# Mutating a helical minibinder against a formylmethanofuran dehydrogenase subunit E domain

The binder covers a mostly helical patch near the C-terminal end of its target, a formylmethanofuran dehydrogenase subunit E domain-containing protein from an Armatimonadota bacterium. This surface mixes hydrophobic side chains with charged and polar ones. All structures and binding outcomes here come from computer models of the complex, with nothing measured.

Target sequence: MKEFTDLDFAKSYHGHLGPFLVIGIKMGNRAIRELKPESCFQLQATVHCPENPPPSCVIDGIQLSSGCTMGKGNIAHSPTSGEVKAVFTNKNTGQSVEIELKDEFLHKATEVLKSAGEEEASMLCWNSADDDMFIVQHLPNTCRTQ

Starting binder: VPLSEIIRFVLEHLLRMLERQDDERPSREMRERMRSFERLLEKLAERSGGDRRERLNRIAARLADLRKNFSPADFRDFKDELRRVIASM

A model of the two together, with the target as the first chain:
Amino acid sequence: MKEFTDLDFAKSYHGHLGPFLVIGIKMGNRAIRELKPESCFQLQATVHCPENPPPSCVIDGIQLSSGCTMGKGNIAHSPTSGEVKAVFTNKNTGQSVEIELKDEFLHKATEVLKSAGEEEASMLCWNSADDDMFIVQHLPNTCRTQ
Amino acid sequence: VPLSEIIRFVLEHLLRMLERQDDERPSREMRERMRSFERLLEKLAERSGGDRRERLNRIAARLADLRKNFSPADFRDFKDELRRVIASM
Repeated sequence: MKEFTDLDFAKSYHGHLGPFLVIGIKMGNRAIRELKPESCFQLQATVHCPENPPPSCVIDGIQLSSGCTMGKGNIAHSPTSGEVKAVFTNKNTGQSVEIELKDEFLHKATEVLKSAGEEEASMLCWNSADDDMFIVQHLPNTCRTQ
Repeated sequence: VPLSEIIRFVLEHLLRMLERQDDERPSREMRERMRSFERLLEKLAERSGGDRRERLNRIAARLADLRKNFSPADFRDFKDELRRVIASM
């Protein structure tokens, strides 16, 4: 699968460009790099994020980049009080990866949003290195041994 | 969160982006990323006063000059300046 890079389309789809939309796009792109699916039909995602915007906008970003969507039934939302992370599974290999937004980055990006505006916060998120934003952890395949 | 911590965070991410590039002329994509940081620094400068405002505007101007008139030596010197500024915060 190719990574999603069309931020103009993302803005048109979502209605505006926001930092959590971009964070979600990057989470799905990272999952594709880690899990190497042949198509979006091999992927499933569970998104752990707050119920309301702005953080819930990460779901739209994940849908755009991973192809895990409500309509295909391969995305689920698990509400949190503040945490933003997602678990992606390649159904063909059984491999899973957890991608967690670092709390420090989340707080600083939110402050950039307040201080500079949504386009600037979005572009900061887009231009930041993945390892500065995310904790990436491959999950053990313990479910297959049970 | 103090504004100084937000500025440090932004400068750290700018520096990390620049450090991932060779000291060669930046691509169009890289120049667009540099421009995005320029705008972000200018917005933070607007919320700053005194020496901090002047420093942020100077950093943004140097970044714009590198984007428009690239020099490997100036690029290296700019990264060194960023390291010094971040270390002083």

Below, residues numbered above 100 belong to the target, and lower numbers to the 89-residue binder. Initially, binder helix 1 lies against Phe105, Lys108, Glu111, Leu124 and Asp132, while helix 2 reaches from Asn127 across Leu124 to Ser115. A script chooses the mutations, and each step is compared with the reference, the best design so far.

## Step 1: L40I

The binder with L40I should bind about as avidly as the reference. Leu40, on helix 2, rests against Leu124; isoleucine keeps that contact and adds Glu120. Either aliphatic shape seems to suit this hydrophobic spot. Leu40 stays.

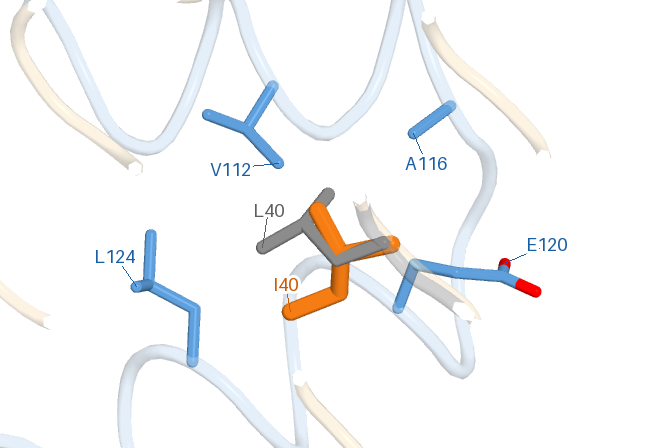
L40I beside target Val112, Ala116, Glu120 and Leu124, with the old side chain gray, the new one orange and the target's residues blue. Dashes in these pictures mark polar contacts in a single prediction; the discussion ignores those that don't recur across predictions.

## Step 2: R47H

The predicted effect of R47H is strongly unfavorable. Arg47, on helix 2, lies against Ser115 and hydrogen-bonds to its backbone. With histidine, the model cannot place the binder reliably. The shorter side chain may reach Ser115 less easily in this background, and Arg47 stays.

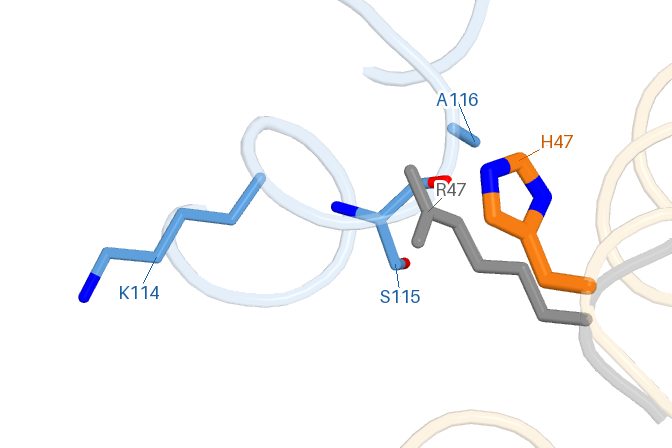
R47H near target Lys114, Ser115 and Ala116.

## Step 3: R8K

R8K leaves predicted affinity essentially unchanged. Neither side chain at this helix 1 position holds a contact with the target, and the positive charge is conserved. The mutation is not kept.

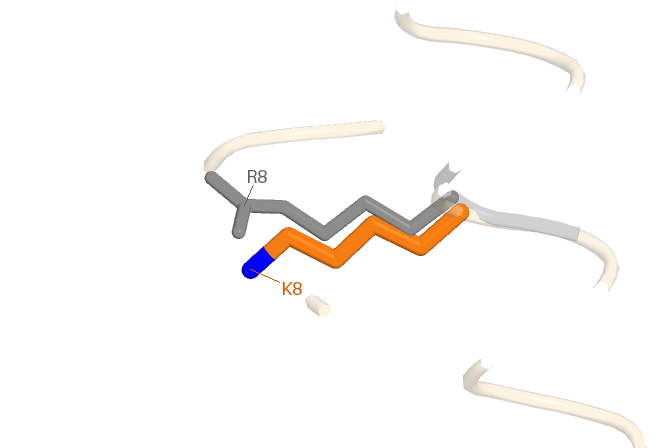
R8K, with no target residue close enough to draw.

## Step 4: F37Y

In mutant F37Y, predicted binding is enhanced. Tyrosine preserves the aromatic contact between helix 2 and Leu124. Elsewhere, Arg20 gains a salt bridge to Asp132, and His13 loses touch with Leu124. The added hydroxyl shows no hydrogen bond to the target, so the benefit may be indirect. This becomes the reference.

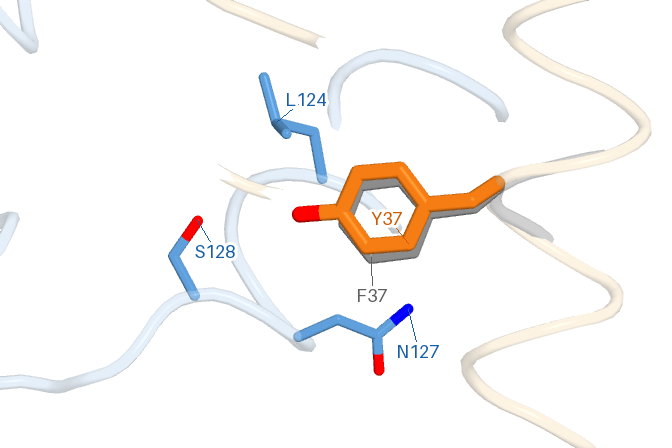
F37Y with target Leu124, Asn127 and Ser128.

## Step 5: L3I + H13Q + R33E + L40Y

This combination is expected to weaken binding. The binder adopts a different pose, and position 3 loses its slight contact with Ser115. Gln13 meets Thr110 instead of Phe105, Ser128 and Asp132, while Tyr40 leaves Leu124 for Lys114. Position 33 trades Asn127 for a hydrogen bond to His107, but its new negative charge lies near Glu111. These contacts apparently make poor substitutes, and the set is dropped.

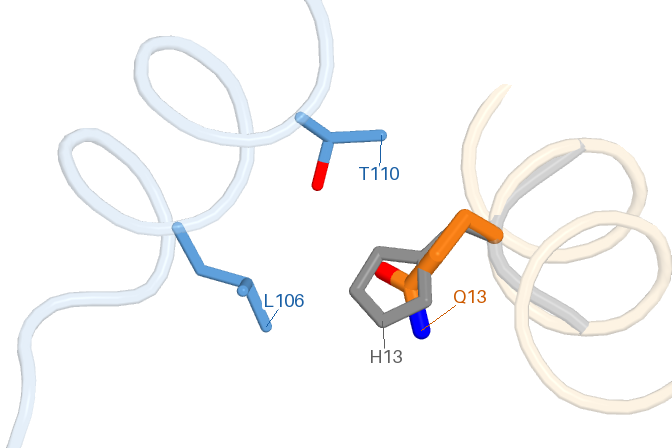
H13Q near target Leu106 and Thr110, with the old binder laid onto the new pose.

## Step 6: I6H

The I6H variant is predicted to be far less able to bind. Ile6, on helix 1, sits against Glu111 and Val112, whereas the histidine variant has no dependable pose. A polar ring probably fits poorly where an aliphatic group meets valine and the carbon stem of glutamate. Ile6 stays.

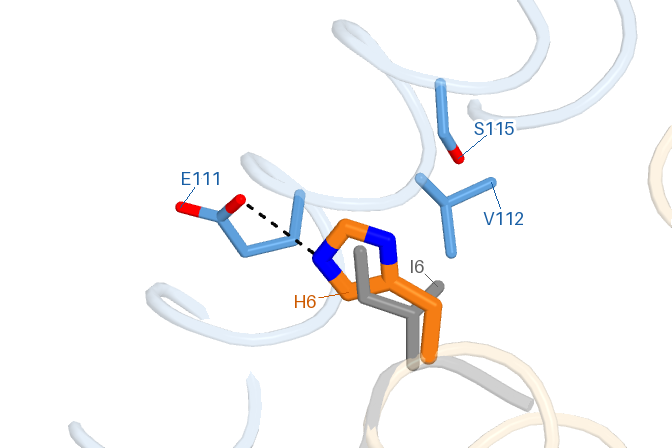
I6H beside target Glu111, Val112 and Ser115.

## Step 7: R47H

With Tyr37 now present, the R47H binder should bind less avidly than the reference. Here Arg47 simply leans on Ser115, and His47 hydrogen-bonds to that residue's backbone. Histidine can therefore reach, and the contacts do not explain the loss. Arg47 is retained.

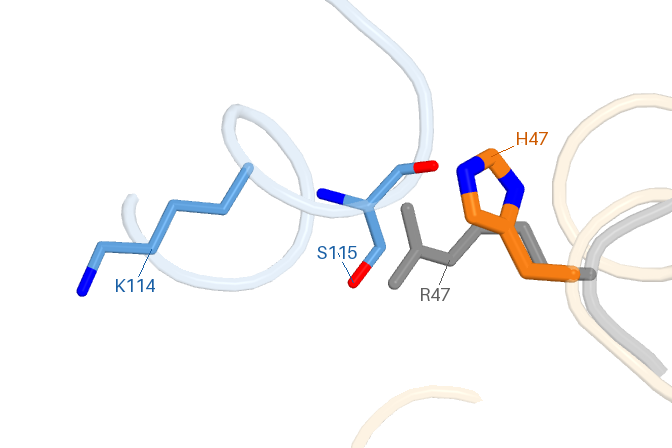
R47H with target Lys114 and Ser115.

## Step 8: V1Y + E5K + R20E + K43S

The computed effect of these mutations is strongly unfavorable. In the reference, Val1 meets Glu111, Glu5 grazes Lys108, Arg20 pairs with Asp132, and Lys43 lies against Ala116 and Glu120. The variant cannot be placed with confidence and is discarded. Both charge reversals could put like charges together, though neither is tested alone.

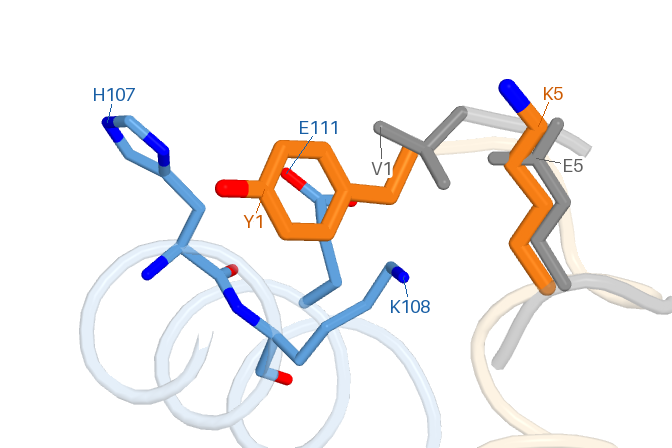
V1Y and E5K near target His107, Lys108 and Glu111, with the variant laid onto the earlier pose.

## Step 9: H13N

H13N does not appreciably alter predicted affinity. Asparagine keeps the hydrogen bond from helix 1 to Ser128 and contacts Leu124 in place of Phe105 and Asp132. The imidazole ring thus appears dispensable, but His13 remains.

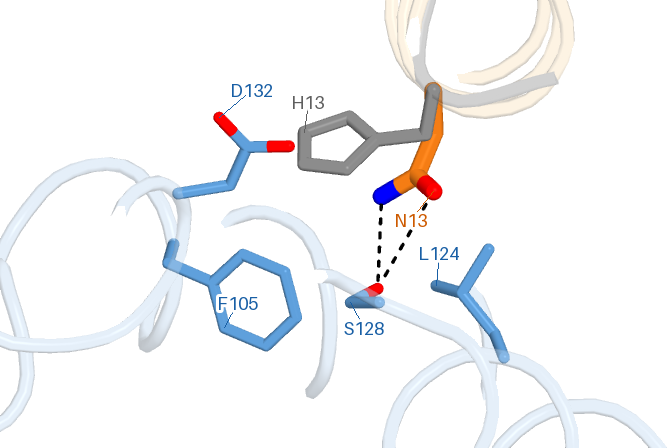
H13N among target Phe105, Leu124, Ser128 and Asp132.

## Step 10: L3T + F9Y + V10W + L40H

For this mutant, modeled binding is greatly diminished. Phe9 normally nestles among Phe105, Lys108, Val112 and Leu124, and Leu40 also covers Leu124. Leu3 and Val10 only brush Ser115 and Val112, respectively. No convincing complex emerges, perhaps because bulk and polarity intrude on a hydrophobic area. The reference stands.

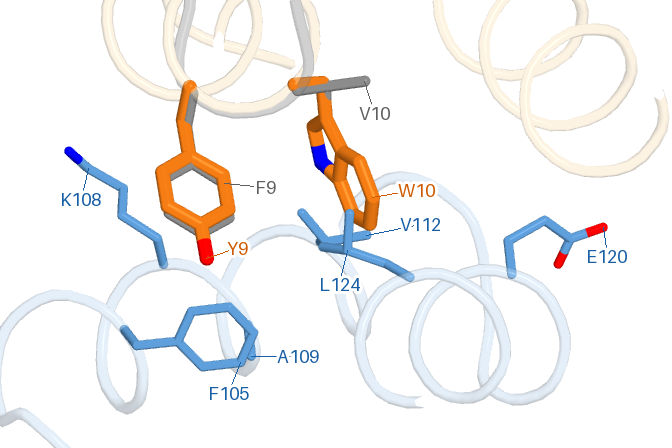
F9Y and V10W near target Phe105, Lys108, Val112 and Leu124, with the variant laid onto the earlier pose.

## Step 11: R33Q

R33Q is expected to leave binding about as it is. Glutamine maintains the helix 2 contact with Asn127 and adds a hydrogen bond, while the Arg20 salt bridge to Asp132 disappears. Gain and loss may cancel. Arg33 stays.

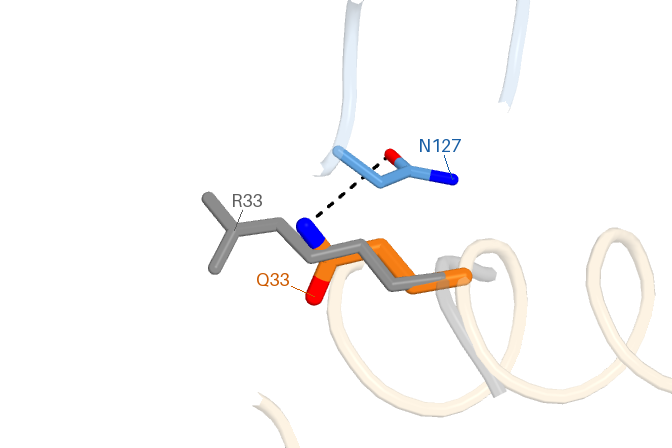
R33Q beside target Asn127.

## Step 12: L3M

The L3M variant is predicted to be better able to bind. Methionine, like leucine, only skims Ser115 from the start of helix 1, and Ile6 loses its contact with Val112. These contacts do not account for the improvement. Met3 joins Tyr37 in the reference.

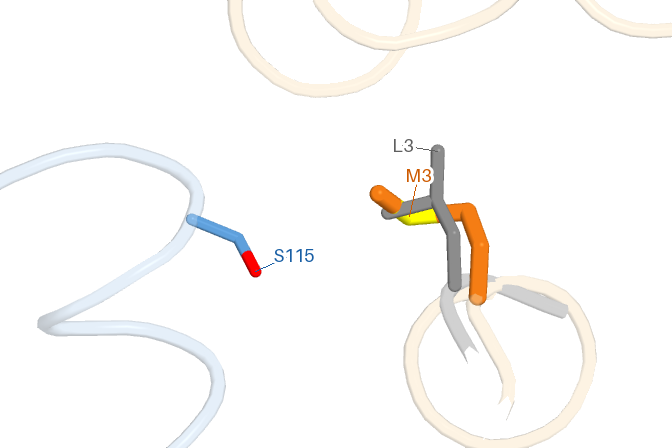
L3M beside target Ser115.

## Step 13: E5R + R33L + Y37F + K43Q

This binder should bind far less avidly than the reference. It has no trustworthy pose. The mutations put a positive charge near Lys108, remove one beside Glu120, set a nonpolar group by Asn127 and undo the earlier tyrosine gain at Leu124. Any could contribute, and none is kept.

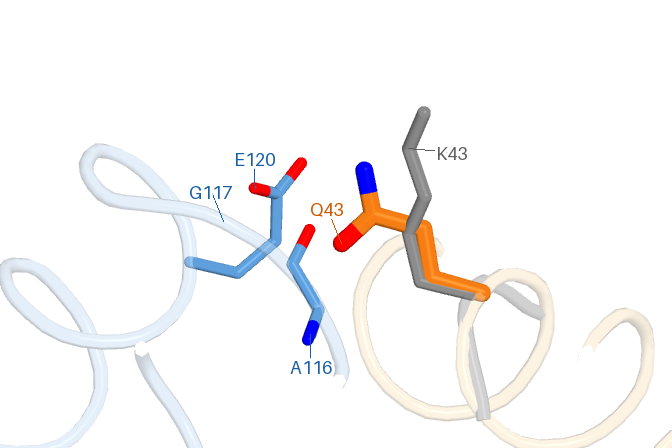
K43Q near target Ala116, Gly117 and Glu120, with the variant laid onto the earlier pose.

## Step 14: F9Y + R16L + R33V + Y37R

The predicted effect here is strongly unfavorable. The model finds no settled placement. Leucine cannot reproduce the Arg16 salt bridge to Asp132, and Val33 offers Asn127 no polar partner. Tyr9 and Arg37 bring a hydroxyl and a charge toward Leu124. The causes cannot be separated, and the reference stands.

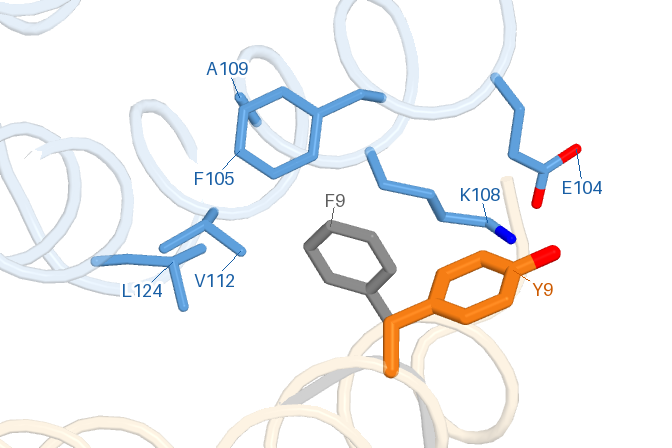
F9Y near target Phe105, Lys108, Val112 and Leu124, with the variant laid onto the earlier pose.

## Step 15: H13F + R16L + R33H + L40F

Together, these changes sharply decrease predicted affinity. The pose is again uncertain, and the set is dropped. Arg16's pairing with Asp132 is removed, and the Asn127 contact at position 33 is altered. Larger rings replace His13 by Phe105 and Leu40 by Glu120 and Leu124, possibly crowding the interface.

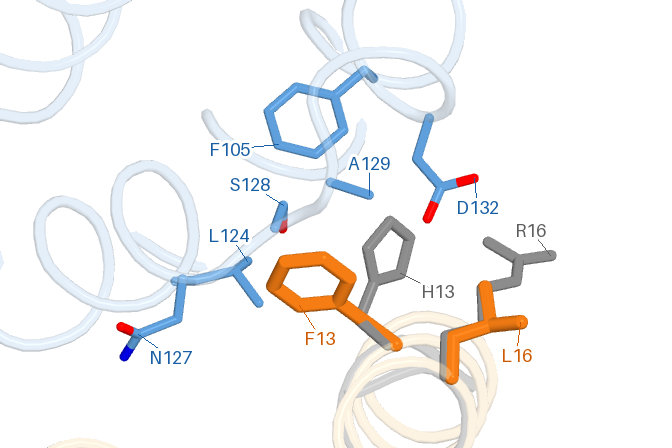
H13F and R16L near target Phe105, Leu124, Ser128 and Asp132, with the variant laid onto the earlier pose.

## Step 16: I6V + H13L + R47H + L56V

In this mutant, predicted binding is enhanced. Leu13 touches Phe105, Leu124 and Asp132, where His13 in the current reference meets only Phe105. Val6 keeps the Glu111 contact. His47 retains the backbone hydrogen bond to Ser115 but loses Arg47's bond to Lys114, and position 56, on helix 3, remains off the interface. Meanwhile, Val1 gains Lys108 and Phe9 loses Leu124.

Better hydrophobic coverage by Leu13 is a plausible cause, but no variant isolates it. R47H, harmful alone, may be helped or merely offset by its companions. All four mutations enter the reference.

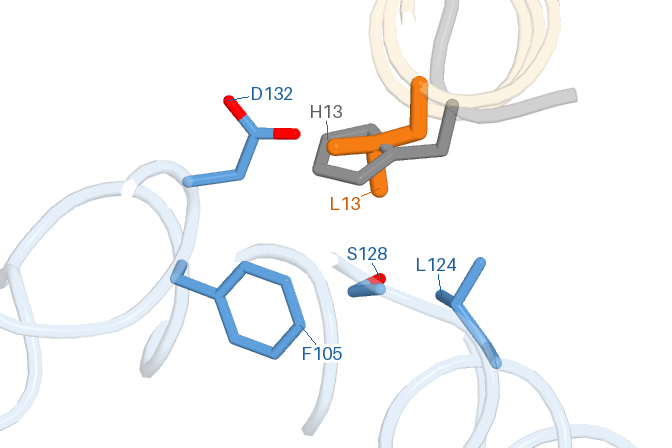
H13L among target Phe105, Leu124, Ser128 and Asp132.

## Step 17: V6I + F9M + R20A + L44R

This combination is expected to weaken binding severely. No reliable pose results. Ile6 restores an earlier residue by Glu111, Met9 removes the ring lying against Glu104, Phe105 and Lys108, and Ala20 cannot pair with Asp132. Arg44 adds a charge where leucine lightly touches Ser115 and Ala116. Which matters most is unresolved, and none is adopted.

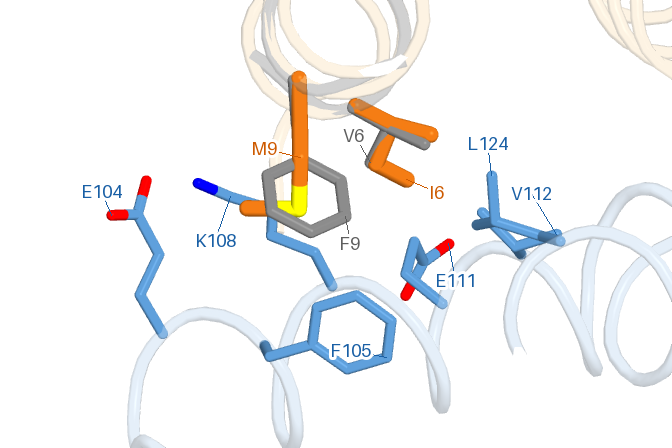
F9M and V6I near target Phe105, Lys108, Glu111 and Val112, with the variant laid onto the earlier pose.

## Step 18: M3E + V10I + R16M + S36A

This variant is predicted to be much less able to bind. Its placement is unclear, and it is discarded. Three of the replaced residues make only glancing contacts: Met3 with Ser115, Val10 with Val112 and Leu124, and Ser36 with Met123 and Asn127. Losing the Arg16 salt bridge to Asp132 is a natural suspect, though an unproven one.

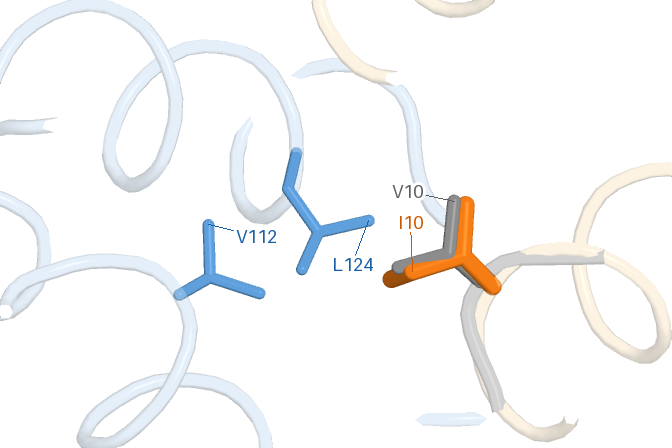
V10I beside target Val112 and Leu124.

## The resulting design

The best design comes from step 16 and carries L3M + I6V + H13L + F37Y + R47H + L56V. Its interface is modeled with confidence, and its predicted binding is far better than the starting binder's.

Final binder: VPMSEVIRFVLELLLRMLERQDDERPSREMRERMRSYERLLEKLAEHSGGDRRERVNRIAARLADLRKNFSPADFRDFKDELRRVIASM

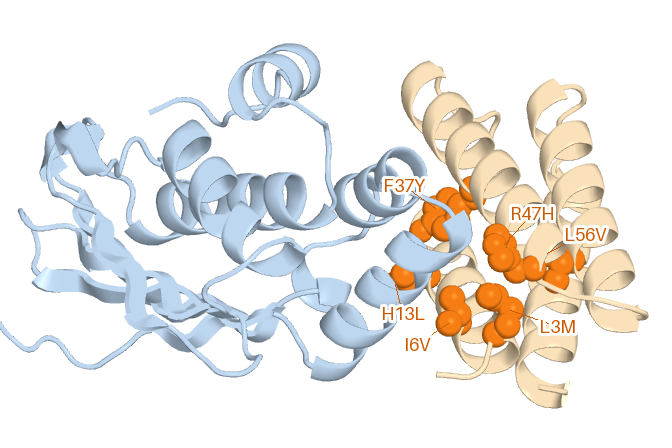
The whole final complex, with the target pale blue, the binder pale orange and the side chains that differ from the start as orange spheres.

## What this target wants

The predictions favor hydrophobic cover over the target's Phe105 and Leu124, supplied by the binder's Phe9, Leu13, Tyr37 and Leu40. Tyrosine is preferred to phenylalanine at 37, isoleucine also serves at 40, and position 13 tolerates histidine or asparagine. Position 6 suits a branched aliphatic residue against Glu111, and methionine is favored over leucine at 3.

Around that center, the models favor Arg16 and Arg20 facing Asp132, Lys43 beside Glu120, and arginine or glutamine at 33 by Asn127. Position 47 contacts Ser115, with histidine succeeding only alongside other changes.

The clearest things to avoid are histidine at 6 and R47H on its own. Replacing Phe9, Arg16 or Lys43, or putting a ring at 40, always accompanies weaker predicted binding, but only combinations test these changes, so those warnings are less certain.